Nanobody variants against a Flavobacterium SMI1/KNR4 family protein

The target, an SMI1/KNR4 family protein from Flavobacterium: MKKIEFRKIDFSYGSLSEEKIIYAYGLDYDSLNEKHKSLFQIAWQGWTVQEVQLIINESKNLTGKEIYDYVVPGTELTISVDKDYAYFFDWKTPQEEEDFKWTFNEFIDFMEAFKDFISKNRPTD

The starting nanobody, numbered sequentially along its chain: EVQLVESGGGLVQAGGSLRLSCVASGITISKRAMAWYRQPPGNERDWVATISTNGTEYADSVKGRFTVSRDNAKNTLYLQMNSLEPEDTATYYCWDVRFRIWGQGTLVTVSS

In silico complex, binder last:
Amino acid sequence: MKKIEFRKIDFSYGSLSEEKIIYAYGLDYDSLNEKHKSLFQIAWQGWTVQEVQLIINESKNLTGKEIYDYVVPGTELTISVDKDYAYFFDWKTPQEEEDFKWTFNEFIDFMEAFKDFISKNRPTD
Amino acid sequence: EVQLVESGGGLVQAGGSLRLSCVASGITISKRAMAWYRQPPGNERDWVATISTNGTEYADSVKGRFTVSRDNAKNTLYLQMNSLEPEDTATYYCWDVRFRIWGQGTLVTVSS
Repeated sequence: MKKIEFRKIDFSYGSLSEEKIIYAYGLDYDSLNEKHKSLFQIAWQGWTVQEVQLIINESKNLTGKEIYDYVVPGTELTISVDKDYAYFFDWKTPQEEEDFKWTFNEFIDFMEAFKDFISKNRPTD
Repeated sequence: EVQLVESGGGLVQAGGSLRLSCVASGITISKRAMAWYRQPPGNERDWVATISTNGTEYADSVKGRFTVSRDNAKNTLYLQMNSLEPEDTATYYCWDVRFRIWGQGTLVTVSS
């Protein structure tokens, strides 16, 4: 696993309400490099332990030639998982090559670490 | 071999409706991210809609008029197009994000 760092991100920009801060959970952009450019889109306010765990479970249940695709809501990022690899794509551009892939184990390690980060940083309510 | 075959296009008057089909073979479409694109005459392909395991997304120009769905038993992706406008005239393609595979397209012509 590359040293990608997670970050709780203030998404309240443009909000008229000062009583509620809108947070997203994603990555520290300074920890990313050009080969991971699609990961810049992973930040989403809807990330929960349960949502990340669902992706992990669906991925681990894959057999044979099965493929599981997850599109991060409000973004163009698609995570396409088979038993061997996870592929990271921008789904909006039909000419675009896949940006990068991780081995299945690298992907699961990343998602487990992301889940742990969310668990420690998301309010319990 | 993975193939996508679109059908259901034709000539329709403005305000009308069509349902396009995309039949997949060589892959199972359940749990996949798939999309519809269209190519107006003399122009580049434009994104129309995407369906995935966790929802659907639509281009602003088609929101409220077009609906994507799939029938996993028939391995078929659908695009229901309502309230068609002449600007919707295009060849419509389905697309599998993972394999970057296009069908041959189906022509929709909307007359004024």

All structures and changes in binding here are predictions, not measurements.

Is the K31H+S52Q variant a stronger binder than the parent sequence?

Prediction: No, weaker. In CDR1, K31 forms a salt bridge with the target's E58 and lies against its Y68. The shorter, mostly neutral histidine keeps only a backbone hydrogen bond to target D69. In CDR2, Q52 adds a hydrogen bond to the backbone of target V71, but the neighboring T53 and N54 lose contacts, and the losses apparently outweigh the gain.

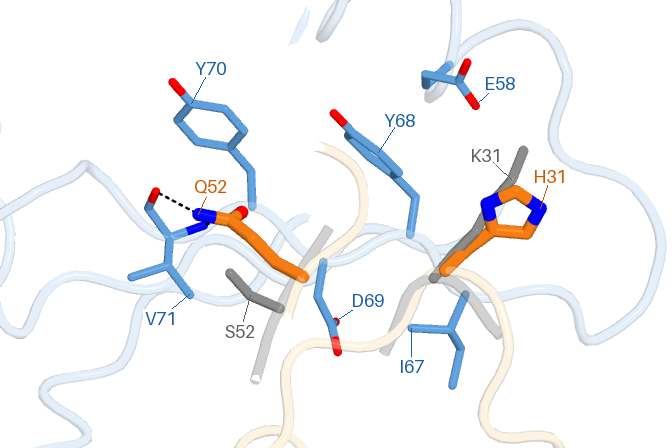
K31H+S52Q near target E58, Y68, D69 and V71, with old side chains gray, new ones orange and target residues blue. Dashes in these pictures mark polar contacts in a single prediction; the description keeps to bonds found in a majority of the models.

True or false: the K31H+V97L+R98Y variant and the parent sequence bind about equally.

Prediction: False; the variant binds far worse, with no reliable pose. In the parent's CDR3, V97 rests against target T78, F89 and W91. R98 lies along target I67, Y87 and F89, hydrogen-bonds to S80 and pairs with D82. Tyrosine could supply packing but not the charge, though all three mutations may contribute.

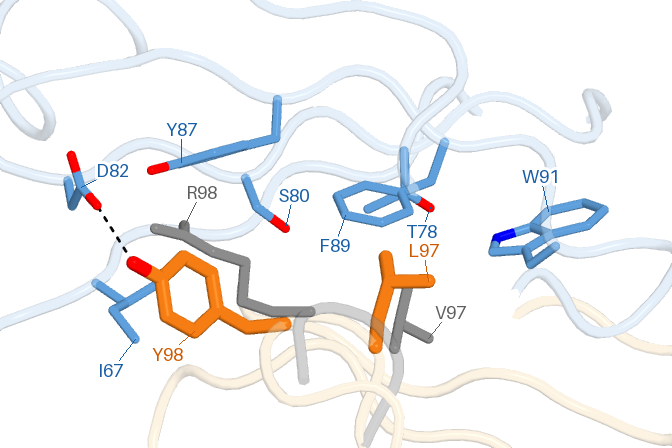
R98Y and V97L among target T78, D82, Y87 and F89.

Does K31G+R98L improve, impair or maintain binding?

Prediction: It likely impairs binding severely, and the binder's placement becomes uncertain. Neither glycine nor leucine can form a salt bridge, so the pairings with target E58 and D82 are both forfeited.

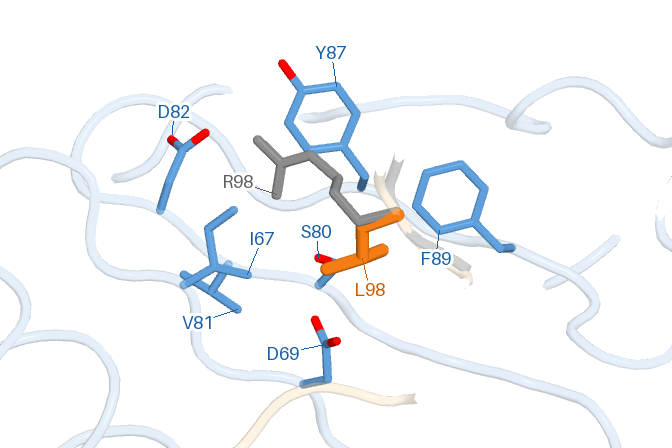
R98L, laid onto the earlier design's pose, near target S80, D82 and Y87.

Does A33G+S52A+R98L show enhanced affinity over the parent sequence?

Prediction: No, greatly diminished, with no dependable complex. The mutations trim A33 in CDR1, which touches target D69, and S52, which touches target V71. Binding suffers even with K31 intact, adding to the suspicion that R98 matters.

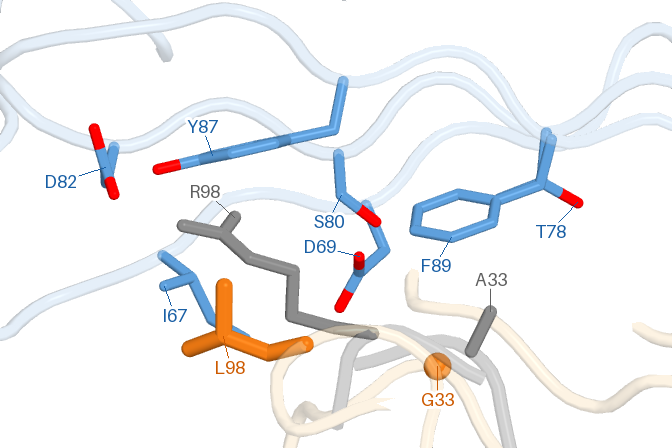
R98L and A33G with target D69, D82 and F89.

Could R98L+R100Y weaken the interaction with the target?

Prediction: Yes, it likely weakens it sharply, leaving the pose unresolved. The parent's R100, in CDR3, lies against target E96 and E97 and hydrogen-bonds to the E96 backbone. Removing two positive charges beside acidic target residues is a plausible cause.

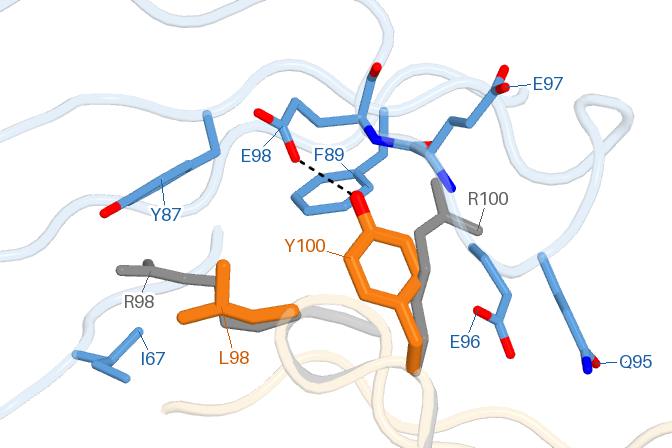
R98L and R100Y with target Y87, F89, E96 and E97.

Would R32P+A33D+T53S hurt the binder's grip on the target?

Prediction: Yes, considerably, and no convincing pose emerges. In the parent, CDR1's R32 touches target I67 and pairs with D69, while CDR2's T53 contacts target Y68 and the D69 backbone. Proline removes a charge and constrains the loop, aspartate at 33 would face the like-charged D69, and serine gives up a methyl group. Any of these could be costly.

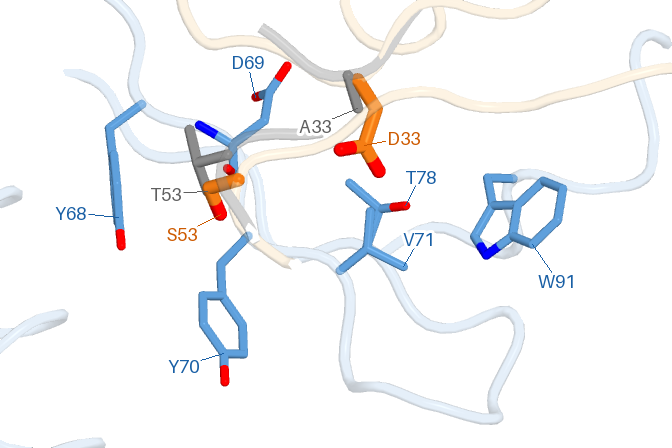
A33D and T53S, laid onto the earlier design's pose, near target Y68, D69 and V71.

Is T50W+N54S+R98I a stronger binder than the parent sequence?

Prediction: No, much weaker, without a trustworthy pose. In CDR2, T50 touches target W91, where tryptophan may be too bulky, and N54 contacts target Y70 and hydrogen-bonds to the V71 backbone. Isoleucine at 98 again offers target S80 and D82 no polar partner.

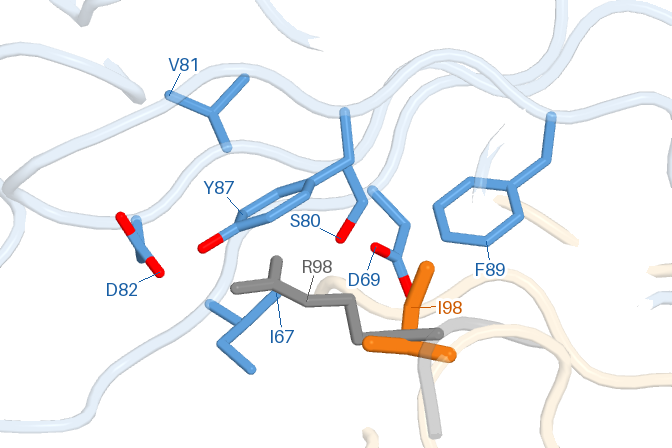
R98I near target S80, D82, Y87 and F89.

True or false: S30M+R32H+N54L binds about as well as the parent sequence.

Prediction: False; the variant binds worse. S30 in CDR1 only grazes target I67, and methionine finds no lasting contact. H32 still touches I67 but loses the salt bridge to target D69. L54 keeps the contact with target Y70, yet its nonpolar side chain cannot hydrogen-bond, and the bond to V71 disappears. The binder's T53 also loses its bond to the D69 backbone.

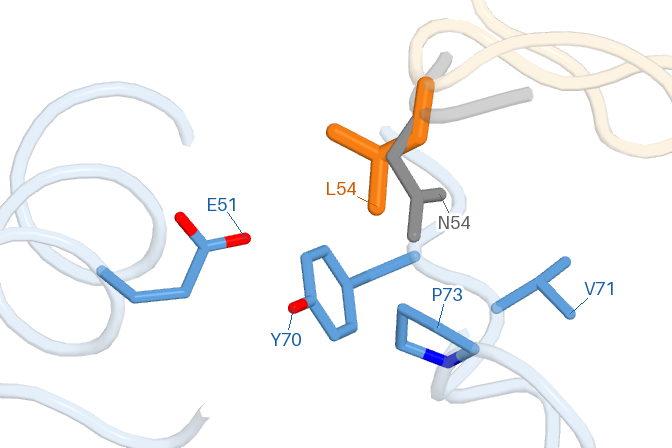
N54L beside target Y70, V71 and P73.

Does K31N+N54D+E57Q improve, impair or maintain binding?

Prediction: It likely impairs binding badly, with no clear docking position. N31 lacks the charge to pair with target E58, and aspartate's side chain, unlike asparagine's, cannot donate a hydrogen bond to the target backbone. E57 in CDR2 merely brushes target G74, so its contacts explain little.

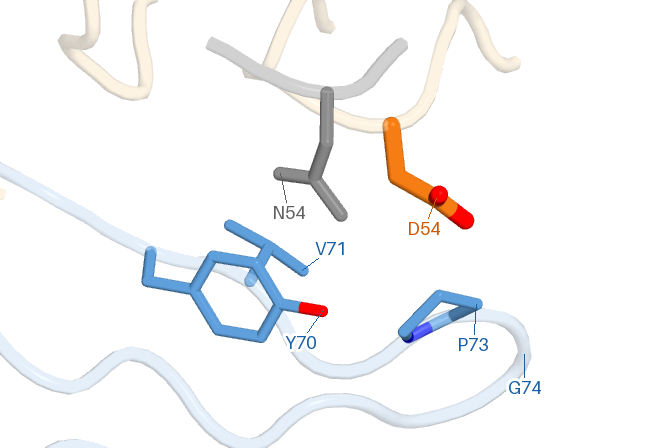
N54D beside target Y70, V71 and G74.

Does A33L+V97K show enhanced affinity over the parent sequence?

Prediction: Yes, enhanced. L33 keeps alanine's contacts with target D69 and extends to V71, a good nonpolar partner. K97 still lies against target T78 and F89, but trades packing on W91 for a hydrogen bond to its backbone. A long chain with a charged tip seems to suit this spot. The binder's K31 also nestles against target E58, while its W47, S52 and N54 lose some packing. This variant becomes the parent sequence.

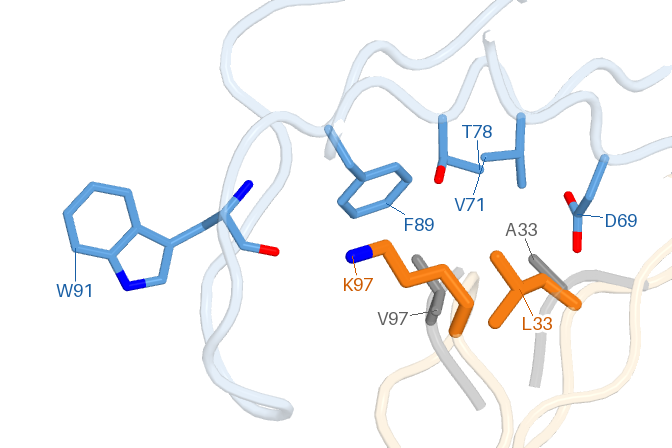
V97K and A33L with target D69, V71, T78, F89 and W91.

Could S52G+K97R+R100N weaken the interaction with the target?

Prediction: Unlikely; it should strengthen it. R97 retains lysine's contacts and adds hydrogen bonds to the backbone of target T93 and Q95. Arginine's branched tip can serve several carbonyls in this loop, which probably explains the gain. G52 gives up only a faint contact with target V71, and N100 just skims the stretch near target E96 where R100 rested. The binder's N54 regains target Y70, although its D96 now sits near the like-charged target D69. All three mutations join the parent sequence.

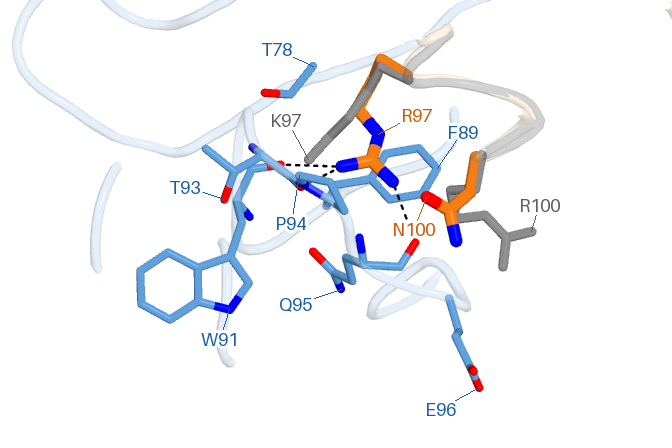
K97R and R100N with target F89, W91, T93, Q95 and E96.

Would S30D+R97Q hurt the binder's grip on the target?

Prediction: Yes, greatly. D30 grazes target I67 just as serine does. The shorter, neutral Q97 still touches target T78 and F89 but loses all of arginine's hydrogen bonds to the target loop, the likeliest cause. A new bond from the binder's N100 to the backbone of target Q95 does not compensate.

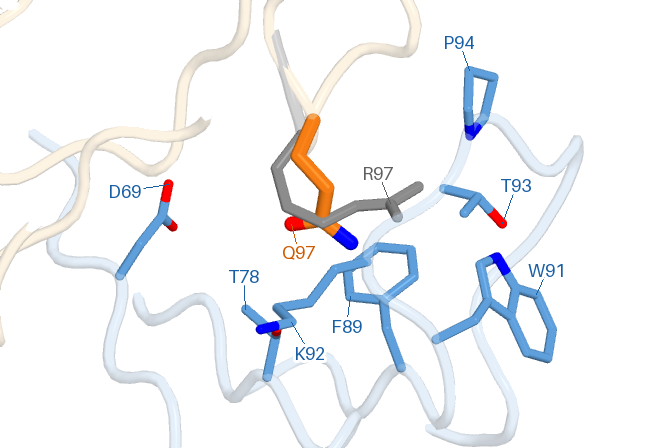
R97Q near target T78, F89, W91 and T93.

Is L33K+E57D+R97Y a stronger binder than the parent sequence?

Prediction: No, far weaker. Y97 touches only target W91, giving up arginine's hydrogen bonds and its packing against T78 and F89. In this parent, L33 touches target K92 and E57 forms a salt bridge with it; K33 loses that contact and the shorter D57 hardly reaches. K33 does hydrogen-bond to target T78, and the binder's R32 pairs with target D69, but these gains appear insufficient.

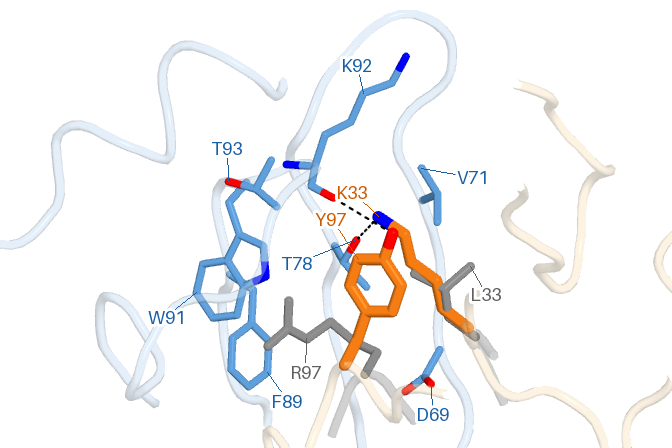
R97Y and L33K with target D69, T78, W91 and K92.

True or false: R32V+F99M binds about as well as the parent sequence.

Prediction: False; the variant binds much worse. Both R32 and CDR3's F99 rest against target I67. Valine keeps that contact, but the flexible methionine does not, and the binder's R97 slips off target T78. The aromatic ring may help brace CDR3, though the contacts do not fully explain so large a drop.

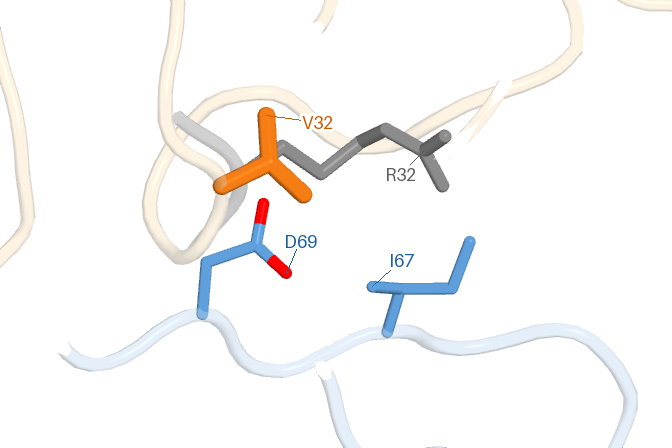
R32V beside target I67 and D69.

Does R32N+T53D+N54V improve, impair or maintain binding?

Prediction: It likely impairs binding heavily, and no credible pose is found. N32 shortens a side chain that covers target I67, D53 brings negative charge near target D69, and valine's side chain cannot hydrogen-bond to target V71. Their separate effects are unknown.

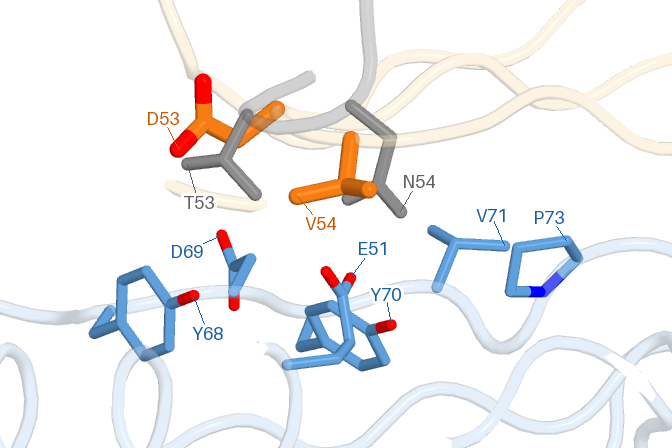
N54V and T53D along target Y68, D69, Y70 and V71.

Does R32Y+T53R+N100T show enhanced affinity over the parent sequence?

Prediction: No, greatly diminished, with the binder's position in doubt. N100 has little contact to lose, so suspicion falls on the other two mutations. A long arginine may not fit where T53 meets target Y68 and D69, and tyrosine changes both shape and charge beside target I67.

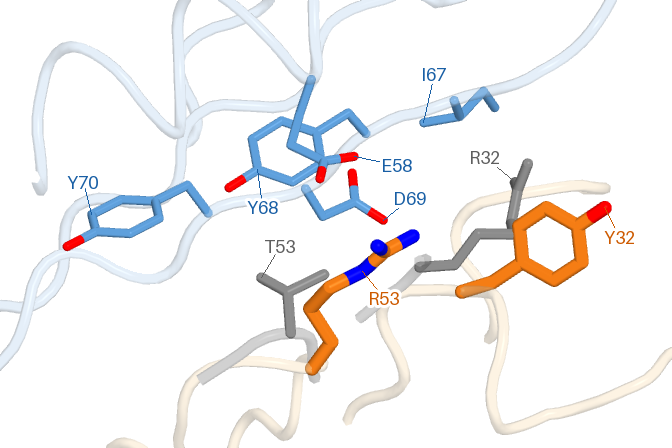
T53R and R32Y near target I67, Y68 and D69.

The best design overall carries A33L+S52G+V97R+R100N. It has a confidently modeled interface and is predicted to bind far better than the starting nanobody.

Final sequence: EVQLVESGGGLVQAGGSLRLSCVASGITISKRLMAWYRQPPGNERDWVATIGTNGTEYADSVKGRFTVSRDNAKNTLYLQMNSLEPEDTATYYCWDRRFNIWGQGTLVTVSS

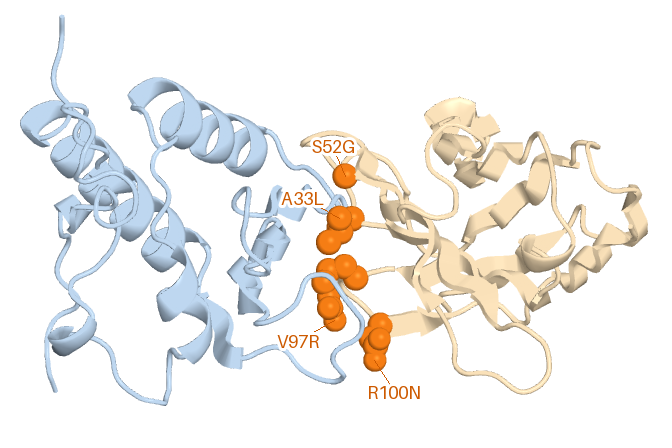
The final complex, with the target pale blue, the binder pale orange and side chains that differ from the start as orange spheres.

What does this target want from a binder?

The predictions favor two arginines in CDR3. R97 lies across target T78 and F89 and hydrogen-bonds to the backbone of W91, T93 and Q95, while R98 rests on target I67 and Y87 and engages S80 and D82. Along the target's Y68–V71 strand, they favor K31, which also pairs with target E58, a nonpolar L33, and small hydrogen-bonding residues at 53 and 54. The binder's R32 and F99 cover target I67, its E57 pairs with target K92, and its aromatic Y37, W95 and W102 surround target P94. Positions 52 and 100 tolerate smaller residues.

The predictions argue against replacing R97 or R98 with neutral residues, removing the charge at 31, or putting acidic or purely nonpolar side chains at 54. Acidic residues at 33 or 53, close to target D69, also look risky. Because every variant combines mutations, these preferences for individual positions remain inferences.